# Designing a minibinder for a TlpA family disulfide reductase

## The starting design and how it sits

The target is a TlpA family protein disulfide reductase from Bacteroidota, possibly one domain of it.

Target sequence: MAYLFQAEDKFGNNFNLERFIGKVVFFDTWATWCGPCINHRPKVLKFAEKYRNNDEVEILLISVDSSKDKWLSFLDKENQEFGKNLFIENGMRTEFGDNYNIKSIPRYILIGKDGKIINSNINEPSLAVENEIENALREK

Starting binder, 71 residues: DPDELPPAERRRRGRRLYAAYRRFRREHPELSPFDAFYEFANENSDEFGRVTRPAPSASPEAFEAYMRRLI

Computed backbone of the complex, before any changes:
């Protein structure tokens, strides 16, 4: 079973990964200070848009910034609604970072409908990643 | 891309950023490379993000390798 982490959305609502069991979950670990994360972000958001109406897939965009205000400011400037933006304060220095062994970002992880990790270091969004999601959707 | 730095400017700002990072590491020998990198990046988030935009990833090792090539 993947580690069931807690995170919050931009409205202050708390989420636990457990609520997404039964769905294929793709999550992007990023931060506002991470240049390469920001460079990848347009492609990640387009990917999230592609799955926006699929109730069996969740695209989570998890900031590990130390400042909630910097994260919220970034989202305000970005001004788009695709994907589920979540925040784990100092996430790389927490049990989240430890349990997923996140030592470098951006980091993408694919979790199956059974809550088990399919790929702990999957590639950035691409046709190959879409095929992995589709394969995961067909299992169970 | 509207937020990209010109190459020469990125090199100049990169040199300053890297020098600051090395000072931070010397001032905080108790911090692991991972902890020092993460703390420095968060404390310098705007400049760090701009300078590192072309880097392949963000980690202590990736940052060191990128900076050696940049400056």
């Amino acid at each position: 079973m993947a580690y069931l982490f807690q995170a919050e959305d931009k409205f202050g609502n708390n989420f636990n990964l457990e609520r997404f069991i039964g769905k294929v979950v793709f999550f992007d670990t990023w931060a506002t200070w991470c240049g390469p994360c920001i460079n990848h972000r347009p492609k990640v958001l387009k990917f999230a848009e592609k799955y926006r109406n699929n109730d069996e897939v969740e695209i989570l965009l998890i900031s590990v910034d130390s400042s909630k205000d910097k994260w919220l400011s970034f989202l305000d400037k970005e001004n788009q609604e695709f994907g589920k933006n979540l925040f784990i304060e100092n996430g790389m220095r927490t049990e989240f970072g430890d349990n997923y062994n996140i030592k470098s970002i951006p980091r993408y992880i694919l979790i199956g409908k059974d809550g088990k990790i399919i790929n702990s270091n999957i590639n950035e969004p691409s046709l190959a990643v879409e095929n992995e999601i589709e394969n995961a959707l067909r299992e169970k | 891309d509207p937020d990209e730095l010109p190459p020469a400017e990125r090199r100049r700002r990169g040199r300053r950023l890297y020098a600051a990072y090395r000072r931070f590491r010397r001032e905080h020998p108790e911090l692991s490379p991972f902890d020092a990198f993460y703390e420095f990046a968060n404390e310098n988030s705007d400049e760090f993000g701009r300078v590192t935009r072309p880097a392949p990833s963000a980690s202590p090792e990736a940052f060191e390798a990128y900076m050696r090539r940049l400056i």

All structures and binding changes here are computed predictions, not measurements.

The binder lays helix 2 across the target's Trp33, surrounding it with Phe37, Tyr38, Ala41, Asn42, Ser45 and Phe48. Near the start of that helix, the binder's Asp35 and Glu39 form salt bridges with the target's Arg93. At the far end, the binder's Arg53 rests on the target's Ile38 and Asn39, and the following loop meets the target's Ser104 and Ile105.

Every substitution is in the binder. Each variant is made from the running best and compared with it.

## Helix 2 and the target's Trp33

What happens when helix 2 receives p.Asp35Glu, p.Tyr38Trp, p.Asn42Glu and p.Ser45Pro together? Predicted binding is much weaker, and the starting design stays. No reliable complex emerges. The original residues touch the target's Arg93, Trp33, Ser66 and Lys70, and proline tends to disrupt a helix, but no single substitution can be blamed.

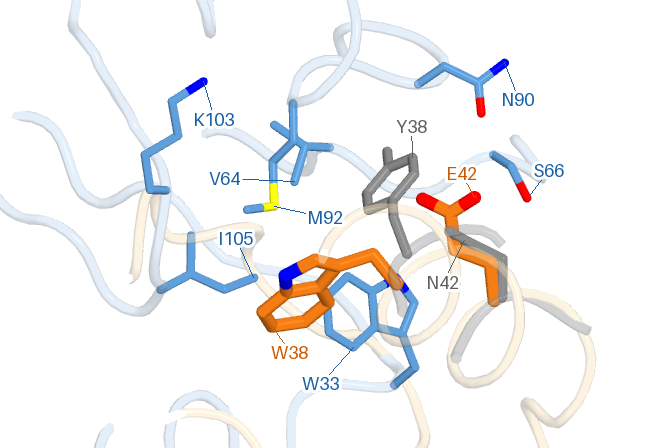
The substitutions p.Tyr38Trp and p.Asn42Glu are laid onto the earlier pose near the target's Trp33, Ser66 and Met92, with old side chains gray, new ones orange and target residues blue. The close-ups each come from a single predicted structure, whose polar contacts are dashed; some don't hold up in repeat predictions, and the text doesn't count them.

How does the binder fare with p.Phe34Asn, p.Phe37Tyr and p.Ser45Pro in helix 2, plus p.Pro56Val in the following loop? It scores far below the running best and cannot be placed with confidence. The two phenylalanines normally cover the target's Met92, Lys103 and Trp33. The mid-helix proline is again a suspect, though not an isolated one.

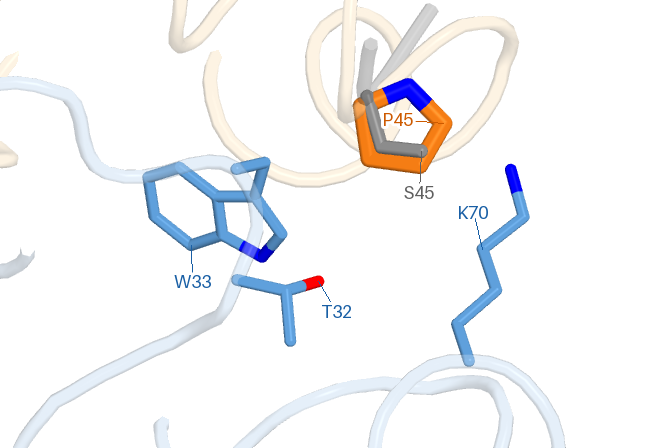
Here p.Ser45Pro is laid onto the earlier pose beside the target's Thr32, Trp33 and Lys70.

What does p.Ala41Val do in the middle of helix 2? It is expected to hurt. Valine still touches the target's Trp33, but the binder's Phe37 loses that ring, and its Tyr38 loses the target's Val64 and Asn90. The branched side chain probably crowds a space suited to alanine.

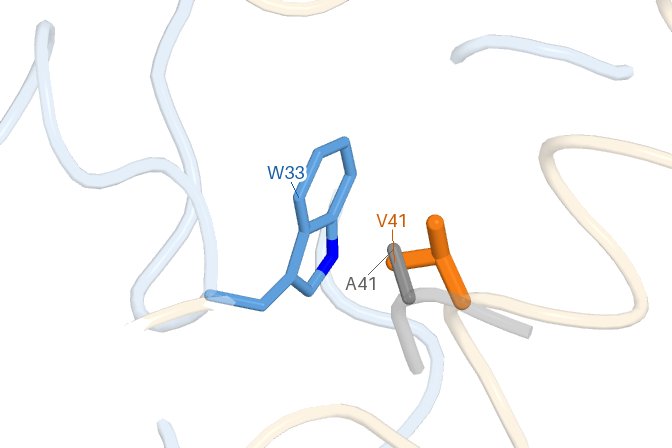
The p.Ala41Val site is shown with the target's Trp33.

What follows from p.Tyr38Phe, which removes a hydroxyl from helix 2? Predicted binding is stronger, and this becomes the running best. The ring gives up hydrogen bonds to the backbone of the target's Val64 and Gly91 and contact with Asn90 and Arg93, keeps Trp33 and Met92, and reaches Ile105. The binder's Asn42 gains a hydrogen bond to the target's Asn90. The ring may settle better among these particular neighbors, though the contacts give no clear explanation.

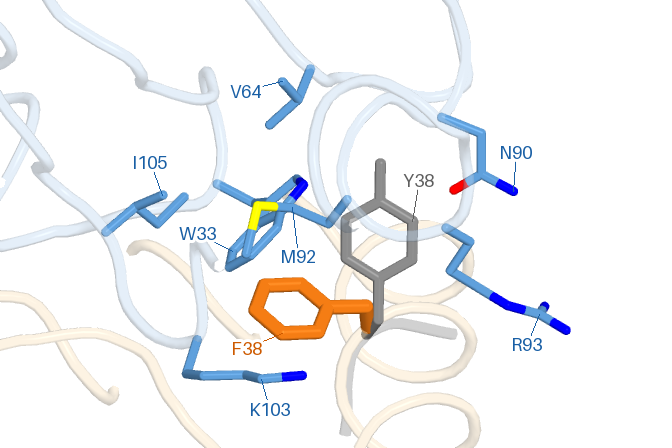
The p.Tyr38Phe site is shown among the target's Trp33, Val64, Met92 and Ile105.

## The ends of helix 2 and its charged residues

How does p.Arg53Tyr, at the end of helix 2, compare? It scores far below the running best. Arginine lies against the target's Gly35, Ile38 and Asn39 and hydrogen-bonds to Asn39. Tyrosine loses those bonds and the Ile38 contact, suggesting that a long, flexible, polar side chain fits better than a rigid ring.

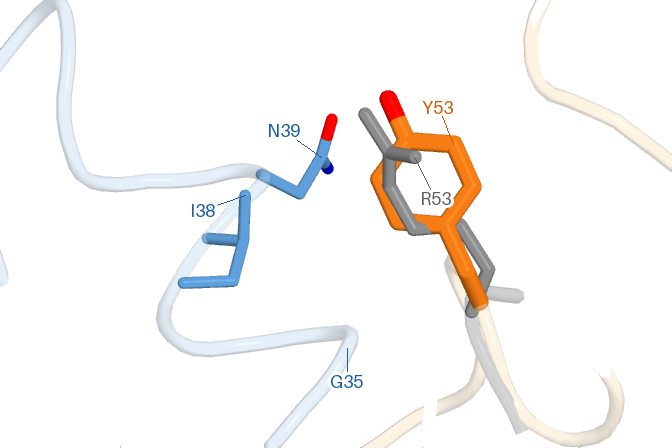
The p.Arg53Tyr site is shown with the target's Gly35, Ile38 and Asn39.

What is the effect of p.Asp46Gln, which removes a charge from helix 2? Predicted binding is much weaker, with no dependable pose. Aspartate forms a salt bridge with the target's Lys70, which neutral glutamine cannot do. The lost charge may contribute, as may the longer side chain.

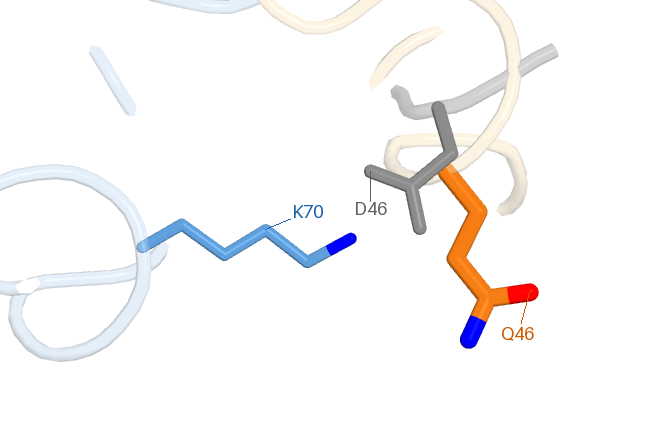
Here p.Asp46Gln is laid onto the earlier pose near the target's Lys70.

What about p.Leu31Phe and p.Ala55Lys in the loops, with p.Asp35Asn in helix 2 and p.Pro60Phe in helix 3? The set is expected to hurt greatly, and the binder's position becomes uncertain. Asparagine cannot keep the salt bridge to the target's Arg93, and the other three put larger groups where the binder only grazes the target. Their effects cannot be separated.

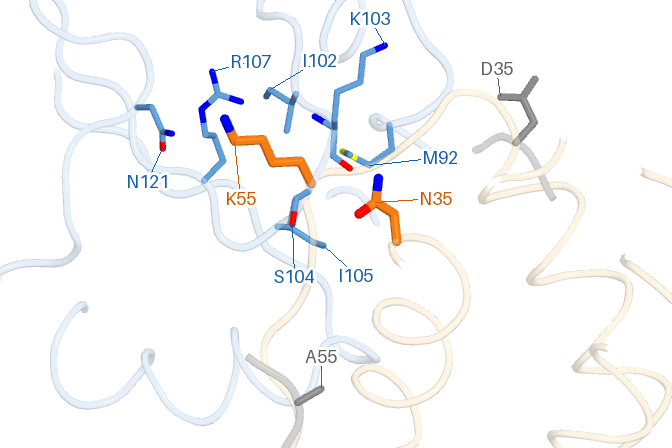
The substitutions p.Asp35Asn and p.Ala55Lys are laid onto the earlier pose, with the target's Met92, Lys103, Ser104 and Ile105 among the residues drawn.

Where do p.Leu31Ile, p.Glu39Met, p.Phe48Leu and p.Ala55Glu, spanning helix 2 and its flanking loops, leave the design? They leave it scoring far below the running best, without a credible complex. The set removes an acid paired with the target's Arg93 and an aromatic ring beside its Trp33. Either loss could matter.

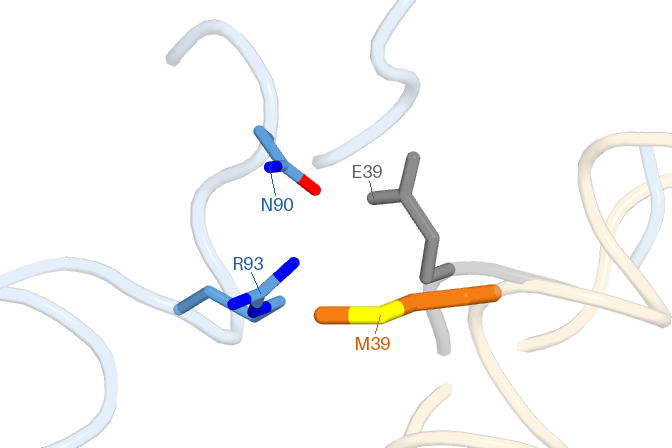
Here p.Glu39Met is laid onto the earlier pose near the target's Asn90 and Arg93.

What comes of p.Asp35Trp and p.Arg53Trp in helix 2, with p.Ala55Phe and p.Ser57Met in the loop? Predicted binding is much weaker, and no pose is trustworthy. Large hydrophobic groups replace the partners of the target's Arg93, Asn39 and Ser104, and an alanine near its Pro36. Lost polar bonds and crowding are both plausible causes.

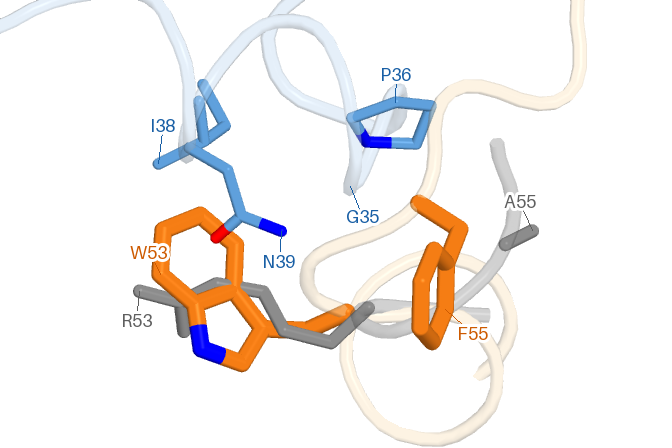
The substitutions p.Arg53Trp and p.Ala55Phe are laid onto the earlier pose by the target's Gly35, Pro36, Ile38 and Asn39.

How do p.Asp35Tyr, p.Glu39Arg and p.Asn42Val in helix 2 perform alongside p.Pro56Phe in the loop? The variant scores far below the running best and finds no convincing placement. Both acids facing the target's Arg93 disappear, one replaced by a potentially repulsive positive charge. Valine also lacks asparagine's side-chain hydrogen bonds to the target's Trp33, Ser66 and Asn90.

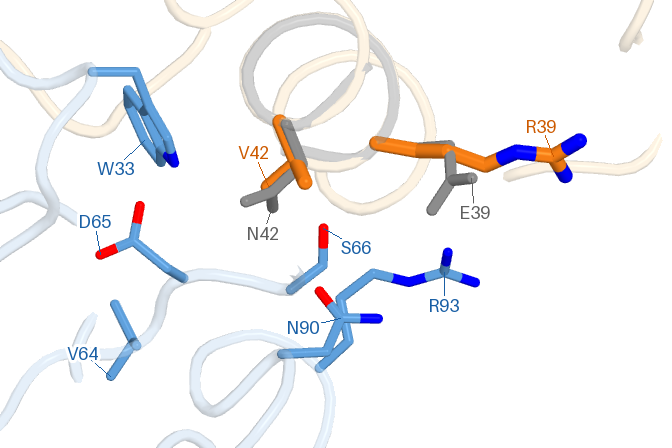
The substitutions p.Asn42Val and p.Glu39Arg are laid onto the earlier pose near the target's Trp33, Ser66, Asn90 and Arg93.

## The loop after helix 2 and the helix's inner face

What does p.Ser57Trp do in the loop? It is expected to hurt. Serine hydrogen-bonds to the target's Ser104, whereas tryptophan only brushes Pro36, Ser104, Ile105 and Pro106. The binder's Ala58 also loses its backbone bond to the target's Ser104, so the large ring seems to unsettle the loop without adding useful packing.

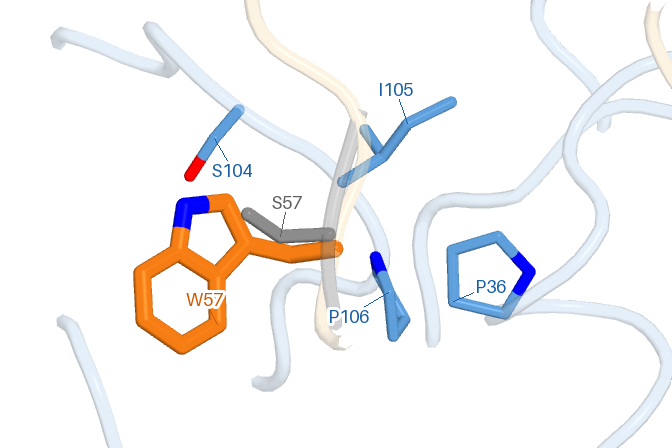
The p.Ser57Trp site is shown with the target's Pro36, Ser104, Ile105 and Pro106.

What is the result of p.Ser45Arg in helix 2? Predicted binding is much weaker, and the complex is no longer modelled with confidence. Serine tucks against the target's Trp33 and Lys70, hydrogen-bonding to the lysine. Arginine is probably too large here, and it brings like charges together.

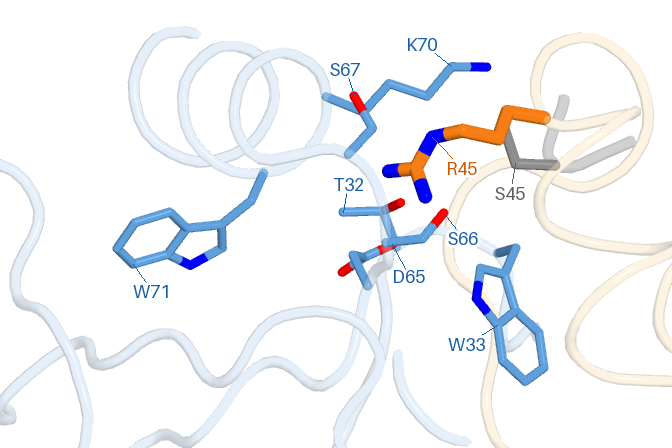
Here p.Ser45Arg is laid onto the earlier pose among the target's Trp33, Ser66, Lys70 and Trp71.

How does helix 2 respond to p.Asp35Glu, p.Phe38Met, p.Asp46Thr and p.Arg53Glu? This variant scores far below the running best, with no reliable pose. It removes the ring on the target's Trp33 and Met92, drops the acid facing Lys70 and reverses the charge beside Asn39. The individual costs are unknown.

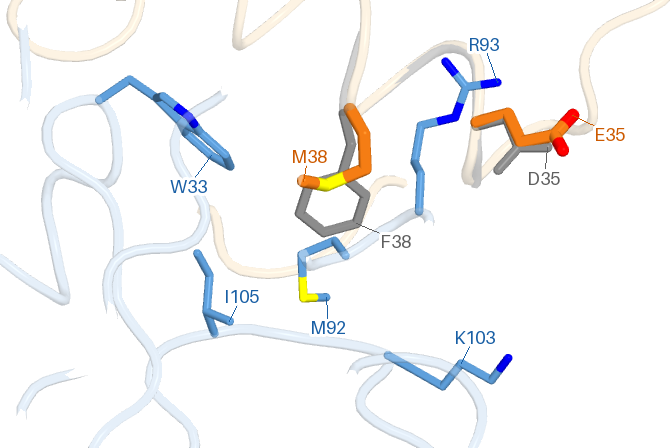
The substitutions p.Phe38Met and p.Asp35Glu are laid onto the earlier pose near the target's Trp33, Met92 and Arg93.

What does adding a methyl group to helix 2 with p.Gly49Ala do? It is expected to help, and the variant becomes the running best. Glycine barely reaches the target's Trp33, while alanine packs against it and forms a backbone-to-backbone hydrogen bond with it. The binder's Thr52 also regains a bond to the backbone of the target's Gly35. Alanine probably fills a small gap and steadies the helix.

Meanwhile, the binder's Phe38, Asn42 and Asp46 lose their contacts with the target's Ile105, Asn90 and Lys70, respectively. The missing salt bridge alone is therefore unlikely to explain the p.Asp46Gln result.

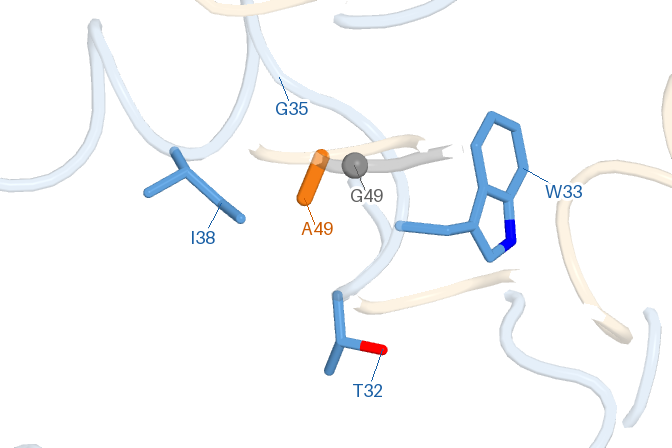
The p.Gly49Ala site is shown with the target's Thr32, Trp33, Gly35 and Ile38.

What happens when p.Asn42Ser shortens a side chain in helix 2? The variant scores about level with the running best, which stays. Serine packs less than asparagine but keeps hydrogen bonds to the target's Trp33 and Ser66, and these appear to suffice.

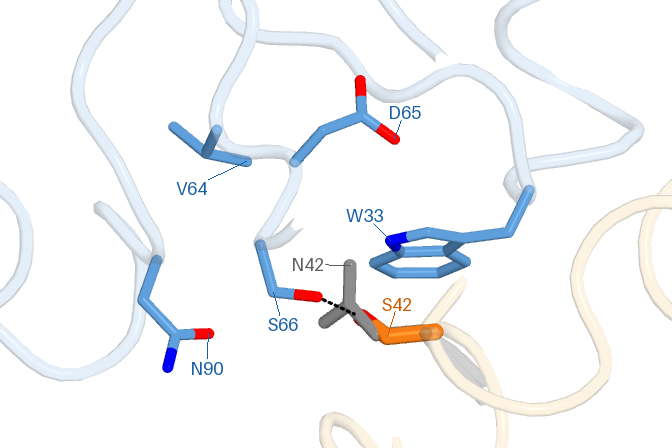
The p.Asn42Ser site is shown with the target's Trp33, Ser66 and Asn90.

What does removing a methyl group from the loop with p.Ala55Gly do? Predicted binding is much weaker. Both residues only skim the target's Pro36, but the binder's Ser57 and Ala58 now lose their hydrogen bonds to the target's Ser104. Glycine probably loosens the loop, and the return of the salt bridge to the target's Lys70 does not compensate.

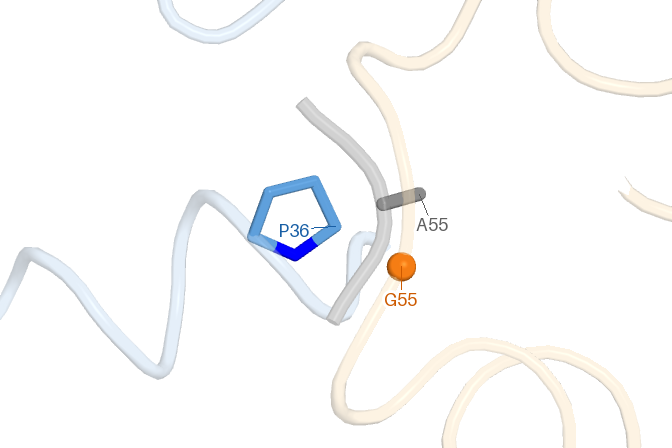
The p.Ala55Gly site is shown beside the target's Pro36.

## Helix 1, helix 2 and the loop

What is the effect of p.Tyr18Trp in helix 1? Predicted binding is essentially unchanged, and the substitution is not kept. Neither ring makes lasting contact with the target. The binder's Ala58 loses its contact with the target's Cys34 at no evident cost.

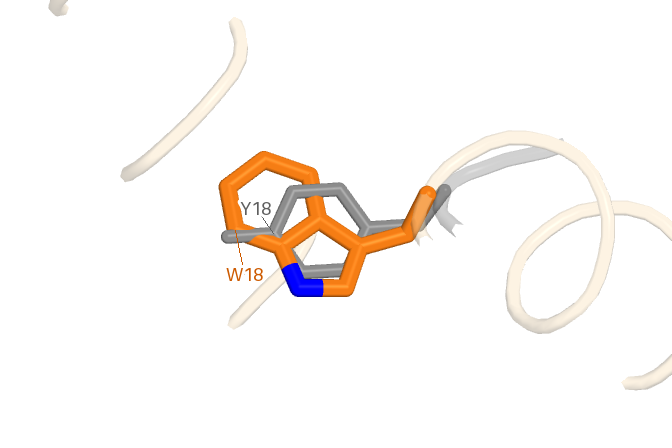
The p.Tyr18Trp site is shown, with no target residue close enough to draw.

How does helix 2 fare with p.Pro33Val, p.Phe38Tyr, p.Asn42Ser and p.Ser45Ala? The variant scores above the running best and replaces it. The restored tyrosine packs against the target's Trp33, Asn90, Met92 and Arg93 and hydrogen-bonds to the backbone of Val64, Gly91 and Met92. The binder's Ser42 bonds only to the target's Ser66. Its Ala45 stays against the target's Trp33 and Lys70 without serine's hydrogen bond, and its Asp46 pairs with Lys70 again. The binder's Val33, like the proline before it, makes no steady contact.

Smaller neighbors may let tyrosine sit better than it did at the start, but no one substitution can take the credit.

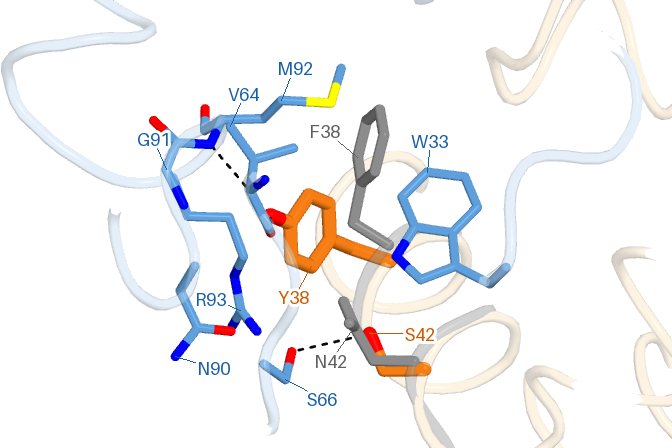
The p.Phe38Tyr and p.Asn42Ser sites are shown with the target's Trp33, Val64, Ser66, Gly91 and Met92.

What does p.Ala58Leu do in the loop? It is expected to make little difference and is not carried forward. Leucine keeps the contact with the target's Cys34 and the backbone bond to Ile105, and adds packing on Trp33 and Pro36. The backbone bond to Ser104 disappears, as does the binder's Phe34 contact with the target's Lys103, so gains and losses may cancel.

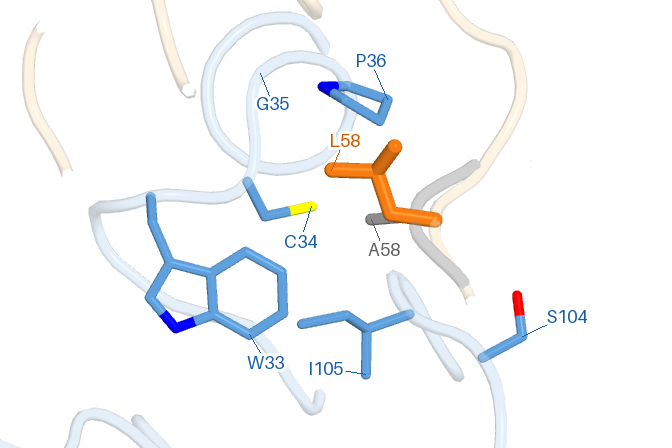
The p.Ala58Leu site is shown with the target's Trp33, Cys34, Pro36, Ser104 and Ile105.

## The whole interface

The best design overall differs from the start by p.Pro33Val, p.Asn42Ser, p.Ser45Ala and p.Gly49Ala. Its predicted binding is much stronger than the starting design's, and its interface is modelled with confidence.

Final binder: DPDELPPAERRRRGRRLYAAYRRFRREHPELSVFDAFYEFASENADEFARVTRPAPSASPEAFEAYMRRLI

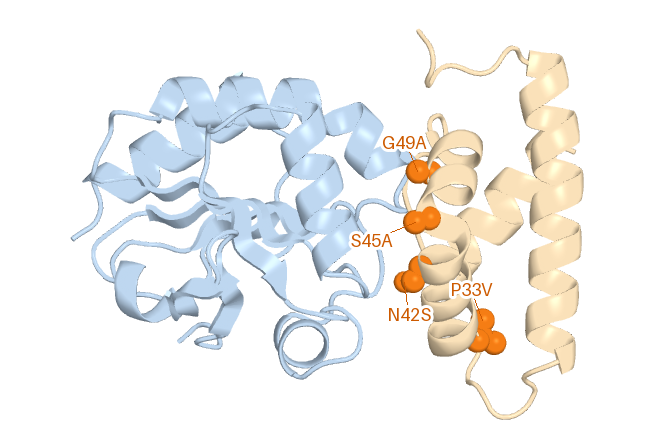
The final complex is shown with the target pale blue, the binder pale orange and the side chains that differ from the start as orange spheres.

The predictions favor a helix fitted closely around the target's Trp33. On the binder, that means aromatic rings at 37, 38 and 48, alanine at 41 and 49, and a small residue at 45. Position 38 takes phenylalanine or tyrosine, apparently depending on its surroundings, and 42 takes serine or asparagine facing the target's Ser66.

Around this center, the favored design keeps Phe34 on the target's Met92, acids at 35 and 39 facing its Arg93, Asp46 near its Lys70, and Arg53 along its Ile38 and Asn39. The support for positions 34, 35, 37, 39 and 48 is less direct, since they change only in groups. In the loop, the predictions favor Ala55 and Ser57, which appear to hold the backbone against the target's Ser104, while 58 accepts alanine or leucine.

The predictions argue against valine at binder position 41, arginine at 45, glutamine at 46, aromatic rings at 53 or 57, glycine at 55 and, less certainly, proline in the middle of helix 2.